Nanobody variants against coiled-coil-helix-coiled-coil-helix domain-containing protein 7

The target is coiled-coil-helix-coiled-coil-helix domain-containing protein 7 from Nothobranchiidae.

Target sequence: MDKNSMKARNQDINPCLEEGDASQKCLDSYNYDKSLCSAYFQRYKDCRKYWHNVMVQRRRDGVRPNMPSAAERLEMLEAIGGKPY

Starting nanobody, numbered sequentially along the chain: EVQLVESGGGVVQPGGSLRLSCAASGSISNILFMYWYRQAAGIERELIATITDFEQTYYVDSVKGRFTISRDNSENTMYLQMNSLRAEDTGLYYCAAERLRNYRFINYWGQGTLVTVSS

The predicted pose of the binder on its target:
Amino acid sequence: MDKNSMKARNQDINPCLEEGDASQKCLDSYNYDKSLCSAYFQRYKDCRKYWHNVMVQRRRDGVRPNMPSAAERLEMLEAIGGKPY
Amino acid sequence: EVQLVESGGGVVQPGGSLRLSCAASGSISNILFMYWYRQAAGIERELIATITDFEQTYYVDSVKGRFTISRDNSENTMYLQMNSLRAEDTGLYYCAAERLRNYRFINYWGQGTLVTVSS
Repeated sequence: MDKNSMKARNQDINPCLEEGDASQKCLDSYNYDKSLCSAYFQRYKDCRKYWHNVMVQRRRDGVRPNMPSAAERLEMLEAIGGKPY
Repeated sequence: EVQLVESGGGVVQPGGSLRLSCAASGSISNILFMYWYRQAAGIERELIATITDFEQTYYVDSVKGRFTISRDNSENTMYLQMNSLRAEDTGLYYCAAERLRNYRFINYWGQGTLVTVSS
């Protein structure tokens, strides 16, 4: 059993599942043409950066879990007017 | 300092297989993306496969179904299983990694390992 595959599909652990799936879908559709899909991959990278920074700050503040759950992340994004990525 | 070291290149006949390895040195965390690139003579270096720390994988169409990228996050090691090799797969294969540190991505490159598919 591949532990990382189980983590990859778990929305409470992988905060960027949707963005990863979107970038993969673009690459599949455009024969992995990086120039046509660069915006999708950049959005995925920006998503990973954003939630990593949130996790680090929560760790510093003693907040658990350090990575917010899928439900909590949705509330946080709504509070700031949508995805900042 | 992270250093990437590739291994497993060599000479193989068409239709054959090779397995490339890329090991990251040191005790490091937050390597979010690892990549295989290849470069044939006279051609720009081409990204051919990507794997994330959640083992999501991306391939260029020319290798999809023939090459499989994988990684062992506990050892910071990445692999490329190359099957059904063709003459056009000949080239230098580089591994690369992106680490998230201090709120920015840092890029690392290996020196490359040569793959020759002789007809």

All structures and binding outcomes here are computer predictions, not measurements.

True or false: the L100K variant would outperform the starting design in binding the target.

Prediction: False, it would underperform. Leu100 in the binder's CDR3 rests against target Lys49 and His52, whereas the lysine variant has no reliable pose. A positive charge beside Lys49 is probably unwelcome.

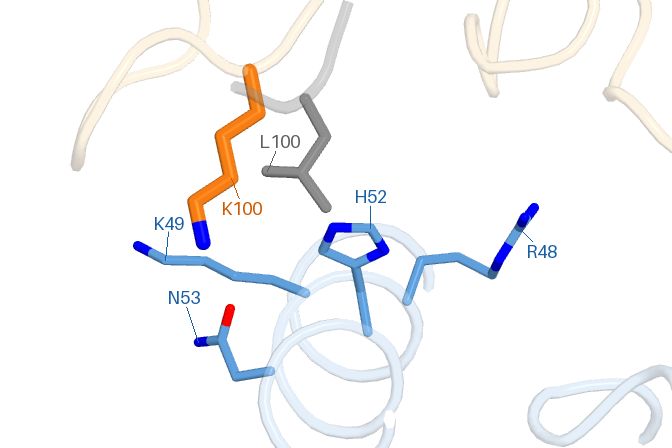
L100K overlaid on the starting pose, with the old side chain gray, the new one orange and target Arg48, Lys49, His52 and Asn53 blue. These views use one predicted model apiece and draw its polar contacts as dashes; the text goes by what most predictions agree on, which may be fewer bonds.

Would you expect F33R, F54P and L100I together to destabilise the complex?

Prediction: Yes, it is likely destabilised. All three replace hydrophobic contact residues, including CDR1's Phe33, which lies against target Phe41, Tyr44 and Lys45. No dependable pose emerges, and the blame cannot be divided.

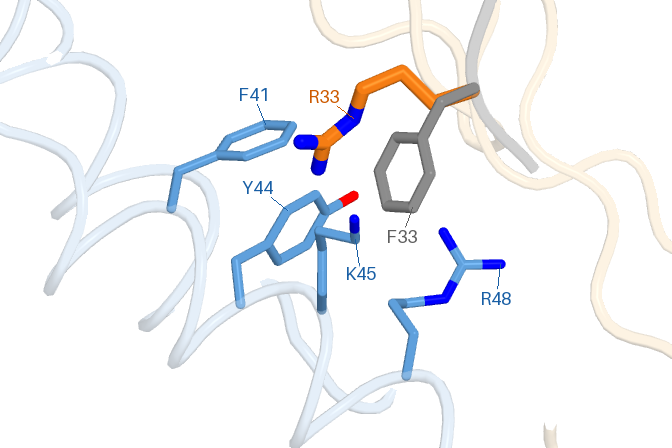
F33R overlaid on the starting pose, near target Phe41, Tyr44, Lys45 and Arg48.

Can I order F54E, Q56Y and Y103G together without worrying about losing binding?

Prediction: Yes, binding should improve greatly, and this variant becomes the incumbent, the best so far. In CDR2, Phe54 lay against target residues including Asn14 and Arg48; glutamate forms a salt bridge with Arg48 and hydrogen bonds to Asn14 and Tyr44. Binder Gln56 hydrogen-bonded to target Tyr44; tyrosine covers Gly20, Gln24 and Tyr44 and bonds to Asp21. In CDR3, Gly103 gives up tyrosine's hold on target Lys49 and Asn53. The CDR2 gains plausibly outweigh that loss, though no mutation is isolated.

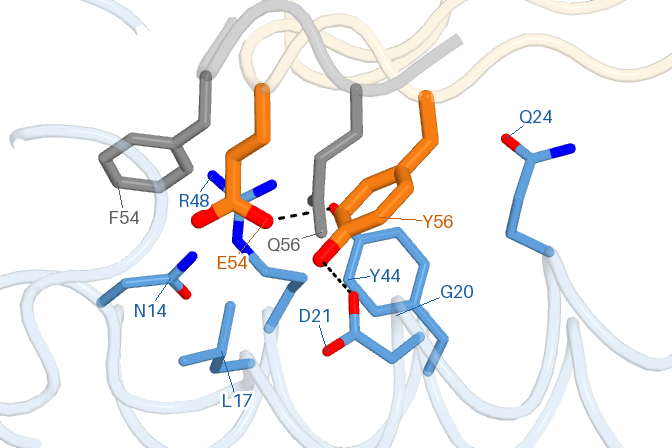
F54E and Q56Y among target Asn14, Gly20, Asp21, Gln24, Tyr44 and Arg48.

Could you tell me whether combining D53I, Y56M and G103N tends to improve or spoil binding?

Prediction: It is expected to spoil it. Binder Ile53 loses the salt bridge to target Arg48, Met56 loses the bond to target Asp21, and the pose shifts. A new hydrogen bond from binder Asn103 to target Asn53 apparently cannot compensate.

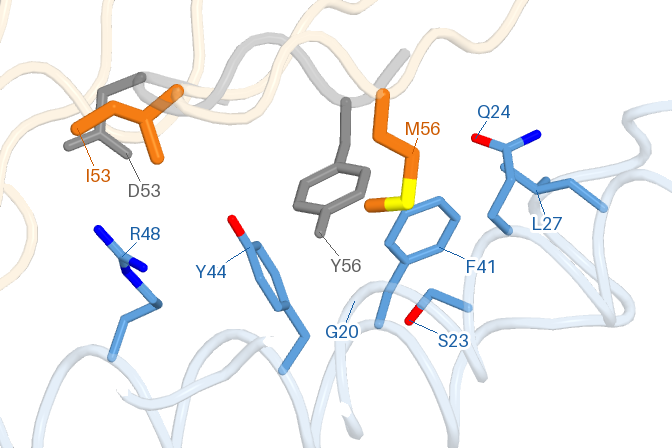
Y56M and D53I near target Ser23, Gln24, Tyr44 and Arg48.

Do L32I, Y59V and F105L together make this a weaker binder?

Prediction: Yes, likely weaker. Binder Ile32 still meets target Arg48, Leu105 still meets target Lys45 and Lys49, and position 59 has no lasting contact either way. The contacts do not explain the drop.

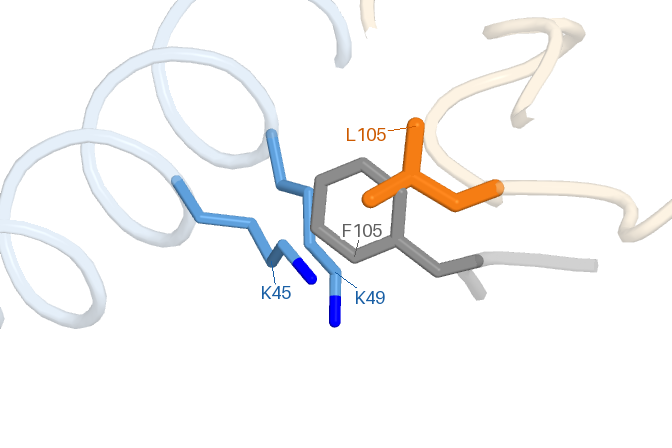
F105L beside target Lys45 and Lys49.

True or false: the Y56N variant would outperform the incumbent.

Prediction: False, it would underperform. Asparagine only grazes target Gly20, Gln24 and Tyr44 and loses the hydrogen bond to Asp21. It seems too short to fill the tyrosine's place.

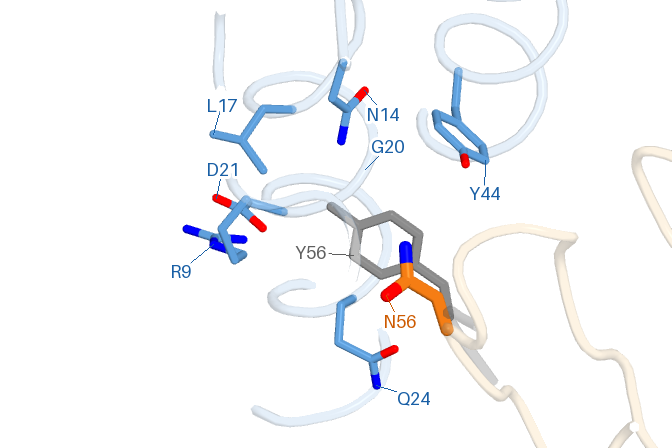
Y56N near target Gly20, Asp21, Gln24 and Tyr44.

Would you expect Y56W to destabilise the complex?

Prediction: Yes, it is likely destabilised severely. Tryptophan still touches target Gly20 and Tyr44 but loses Gln24 and the Asp21 bond, while binder Glu54 loses its bond to target Tyr44. An aromatic ring alone appears insufficient.

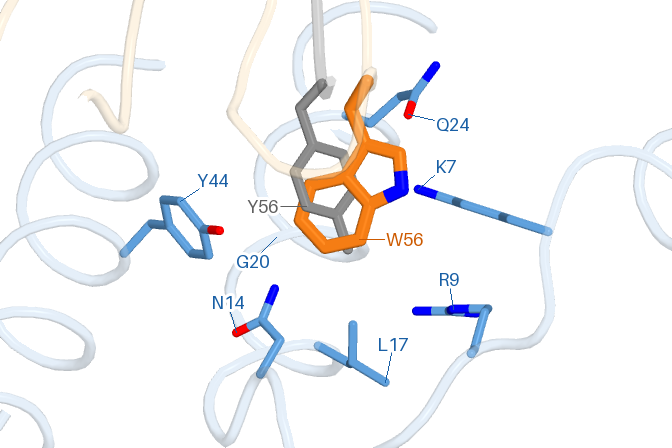
Y56W near target Gly20, Gln24 and Tyr44.

Can I order Y58D without worrying about losing binding?

Prediction: No, binding likely drops sharply. Tyr58 in CDR2 hydrogen-bonds to target Ser23 and leans on Leu27 and Phe41. The aspartate variant cannot be placed reliably, perhaps because a short, charged side chain suits this hydrophobic patch poorly.

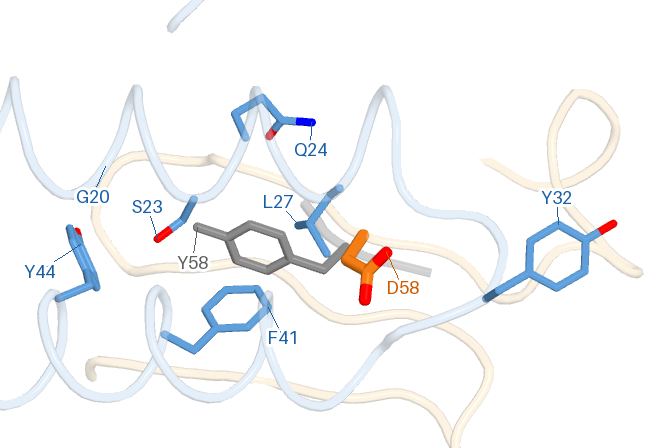
Y58D near target Ser23, Gln24, Leu27 and Phe41.

Could you let me know whether combining D53Q, G103A and F105L tends to improve or spoil binding?

Prediction: It is expected to spoil it badly. The binder loses the charge that paired with target Arg48 and the ring that lay on Lys45 and Lys49. Either could matter, but there is no trustworthy pose to inspect.

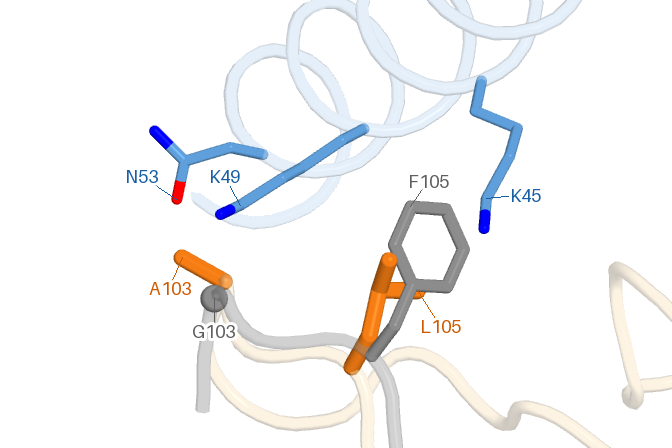
F105L and G103A near target Lys45, Lys49 and Asn53.

Does T57I make this a weaker binder?

Prediction: No, likely a stronger one, and T57I joins the incumbent. This CDR2 position hydrogen-bonds to target Gln24 through its backbone with either side chain, so the contacts leave the gain unexplained.

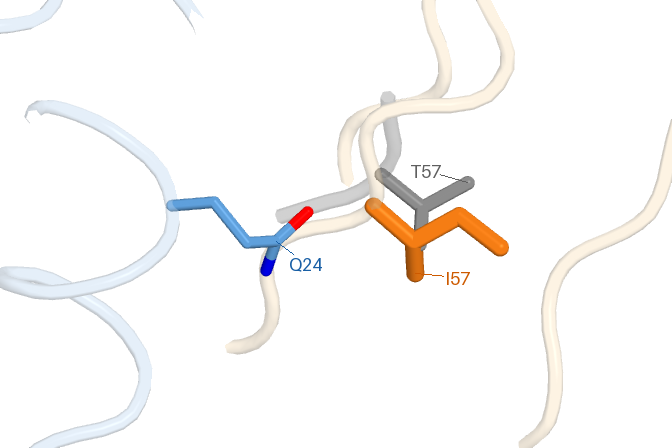
T57I beside target Gln24.

True or false: the Y56L variant would outperform the incumbent.

Prediction: False, it would underperform. Leucine keeps contact with target Gly20 and Tyr44 but loses Gln24 and the hydrogen bonding to Asp21. This suggests that tyrosine's reach and hydroxyl both matter.

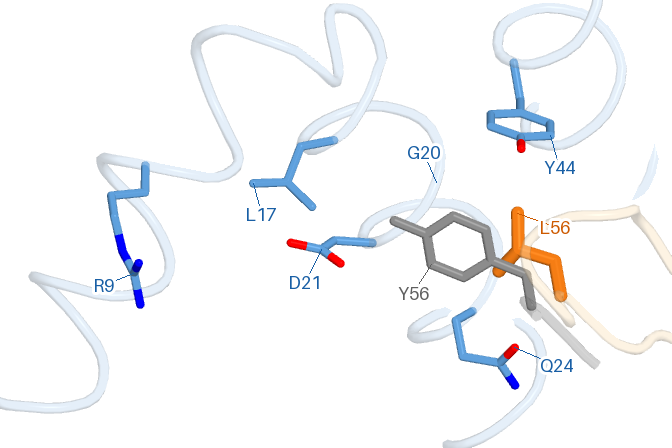
Y56L near target Gly20, Asp21, Gln24 and Tyr44.

Would you expect D53Y to destabilise the complex?

Prediction: Yes, it is likely much less stable. This CDR2 mutation trades a salt bridge with target Arg48 for a hydrogen bond to target Lys7. The charge pair appears to be worth far more.

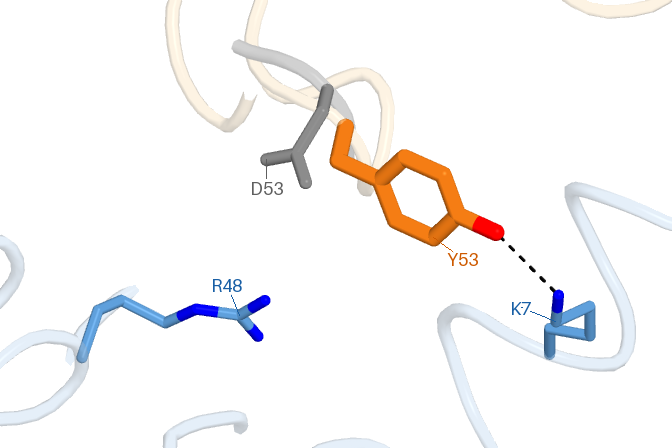
D53Y with target Lys7 and Arg48.

Can I order E54M, Y58L and G103Y together without worrying about losing binding?

Prediction: No, binding likely drops. Binder Met54 touches target Asn14 and Arg48 without glutamate's salt bridge or hydrogen bonds. Binder Leu58 keeps target Leu27 and Phe41 but loses Ser23 and Gln24. Returning Tyr103 to target Asn53 seems not to offset these losses.

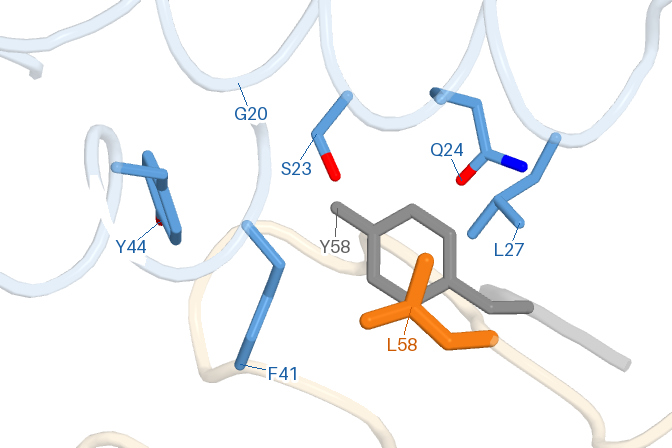
Y58L near target Ser23, Gln24, Leu27 and Phe41.

I would appreciate knowing whether L100F tends to improve or spoil binding.

Prediction: It is expected to spoil it severely. Leucine's fit against target Lys49 and His52 gives way to an uncertain pose. Since lysine also fares poorly, the site may need leucine's shape as well as its hydrophobicity.

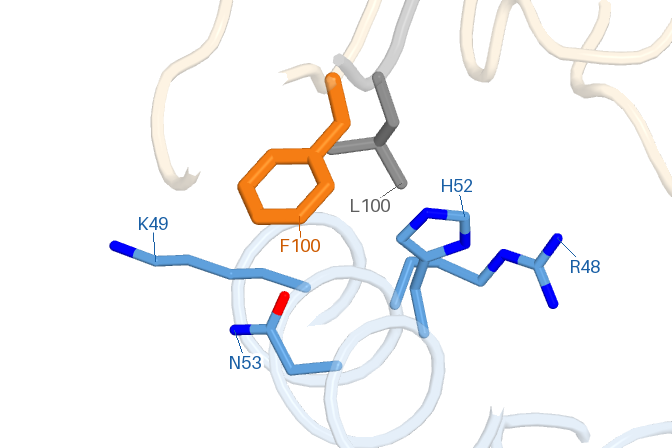
L100F near target Arg48, Lys49, His52 and Asn53.

Does F105M make this a weaker binder?

Prediction: Yes, likely weaker. Phe105 in CDR3 lies along target Lys45 and Lys49, whereas methionine makes no lasting contact. A flat ring may cover the lysines' hydrocarbon stems better.

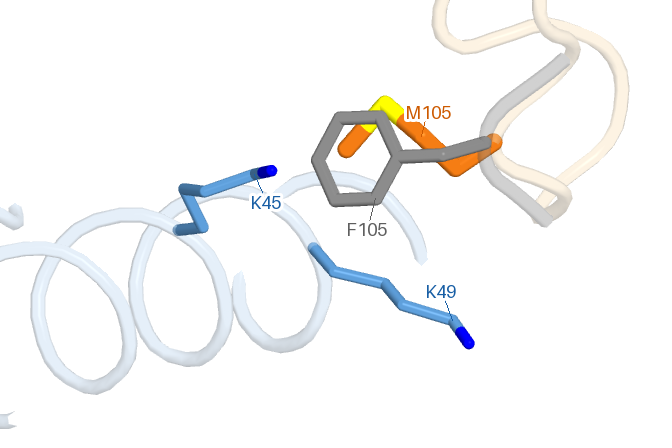
F105M beside target Lys45 and Lys49.

True or false: the E98K variant would outperform the incumbent.

Prediction: False, it would underperform by a wide margin. Glu98 in CDR3 forms a salt bridge with target Lys45. Reversing the charge leaves no convincing pose, presumably because attraction becomes repulsion.

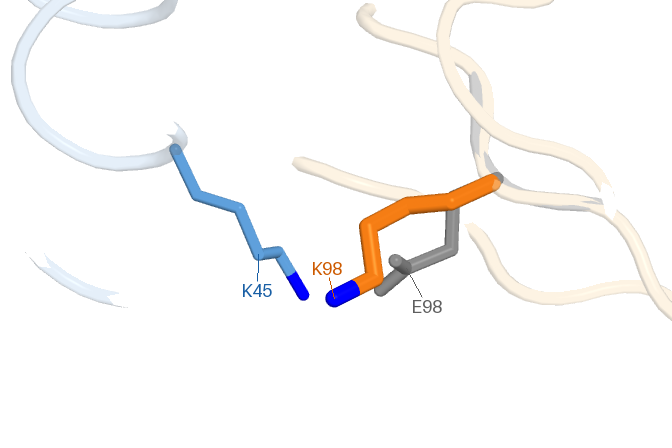
E98K overlaid on the incumbent's pose, beside target Lys45.

Would you expect T50W to destabilise the complex?

Prediction: No, it is likely stabilised, and T50W is kept. Thr50 in CDR2 touched target Phe41; tryptophan spans both Leu27 and Phe41, and binder Thr52 now reaches Phe41 too. Fuller coverage of this hydrophobic patch plausibly outweighs binder Tyr58's lost contacts with target Ser23 and Gln24.

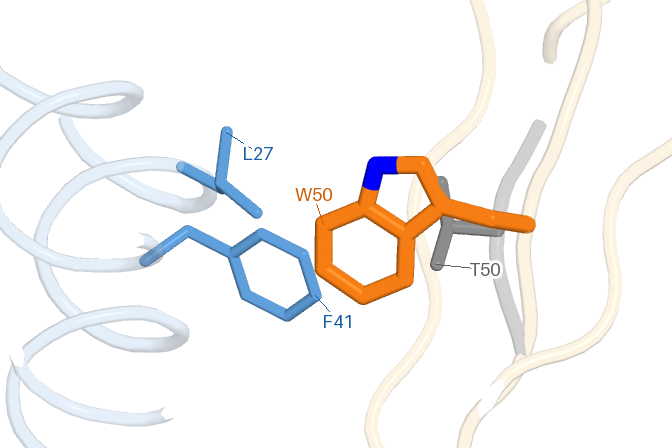
T50W beside target Leu27 and Phe41.

The best design overall carries T50W, F54E, Q56Y, T57I and Y103G. It is predicted to bind far better than the start, with moderate confidence in the modelled interface.

Final sequence: EVQLVESGGGVVQPGGSLRLSCAASGSISNILFMYWYRQAAGIERELIAWITDEEYIYYVDSVKGRFTISRDNSENTMYLQMNSLRAEDTGLYYCAAERLRNGRFINYWGQGTLVTVSS

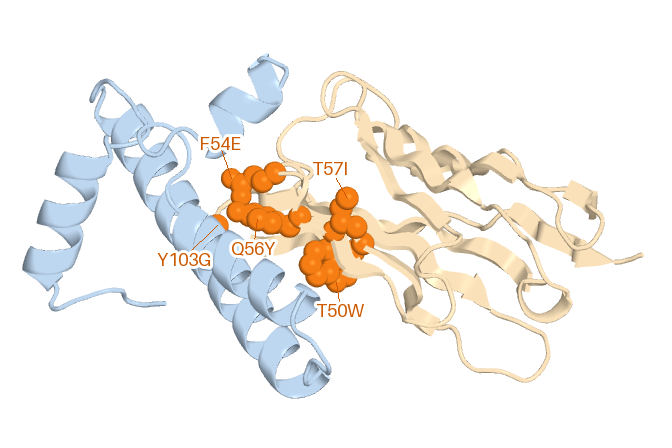
The whole final complex, with the target pale blue, the binder pale orange and side chains that differ from the start as orange spheres.

What does this target want from a binder?

The predictions favor acidic side chains facing its basic helical surface: binder Asp53 and Glu54 at target Arg48, and binder Glu98 at target Lys45. They favor aromatic coverage of target Leu27, Phe41 and Tyr44, shared among binder Phe33, Trp50 and Tyr58, and a tyrosine at binder position 56 that both fills space and hydrogen-bonds to target Asp21. In CDR3, Leu100 suits target Lys49 and His52, and Phe105 suits target Lys45 and Lys49. Isoleucine is preferred to threonine at binder position 57, for no evident reason.

They disfavor removing or reversing the binder's paired negative charges, placing aspartate at position 58, and exchanging Tyr56, Leu100 or Phe105 for the alternatives tried. Extra bulk depends on the site: it is predicted to help at position 50 and to hurt badly at 56 and 100.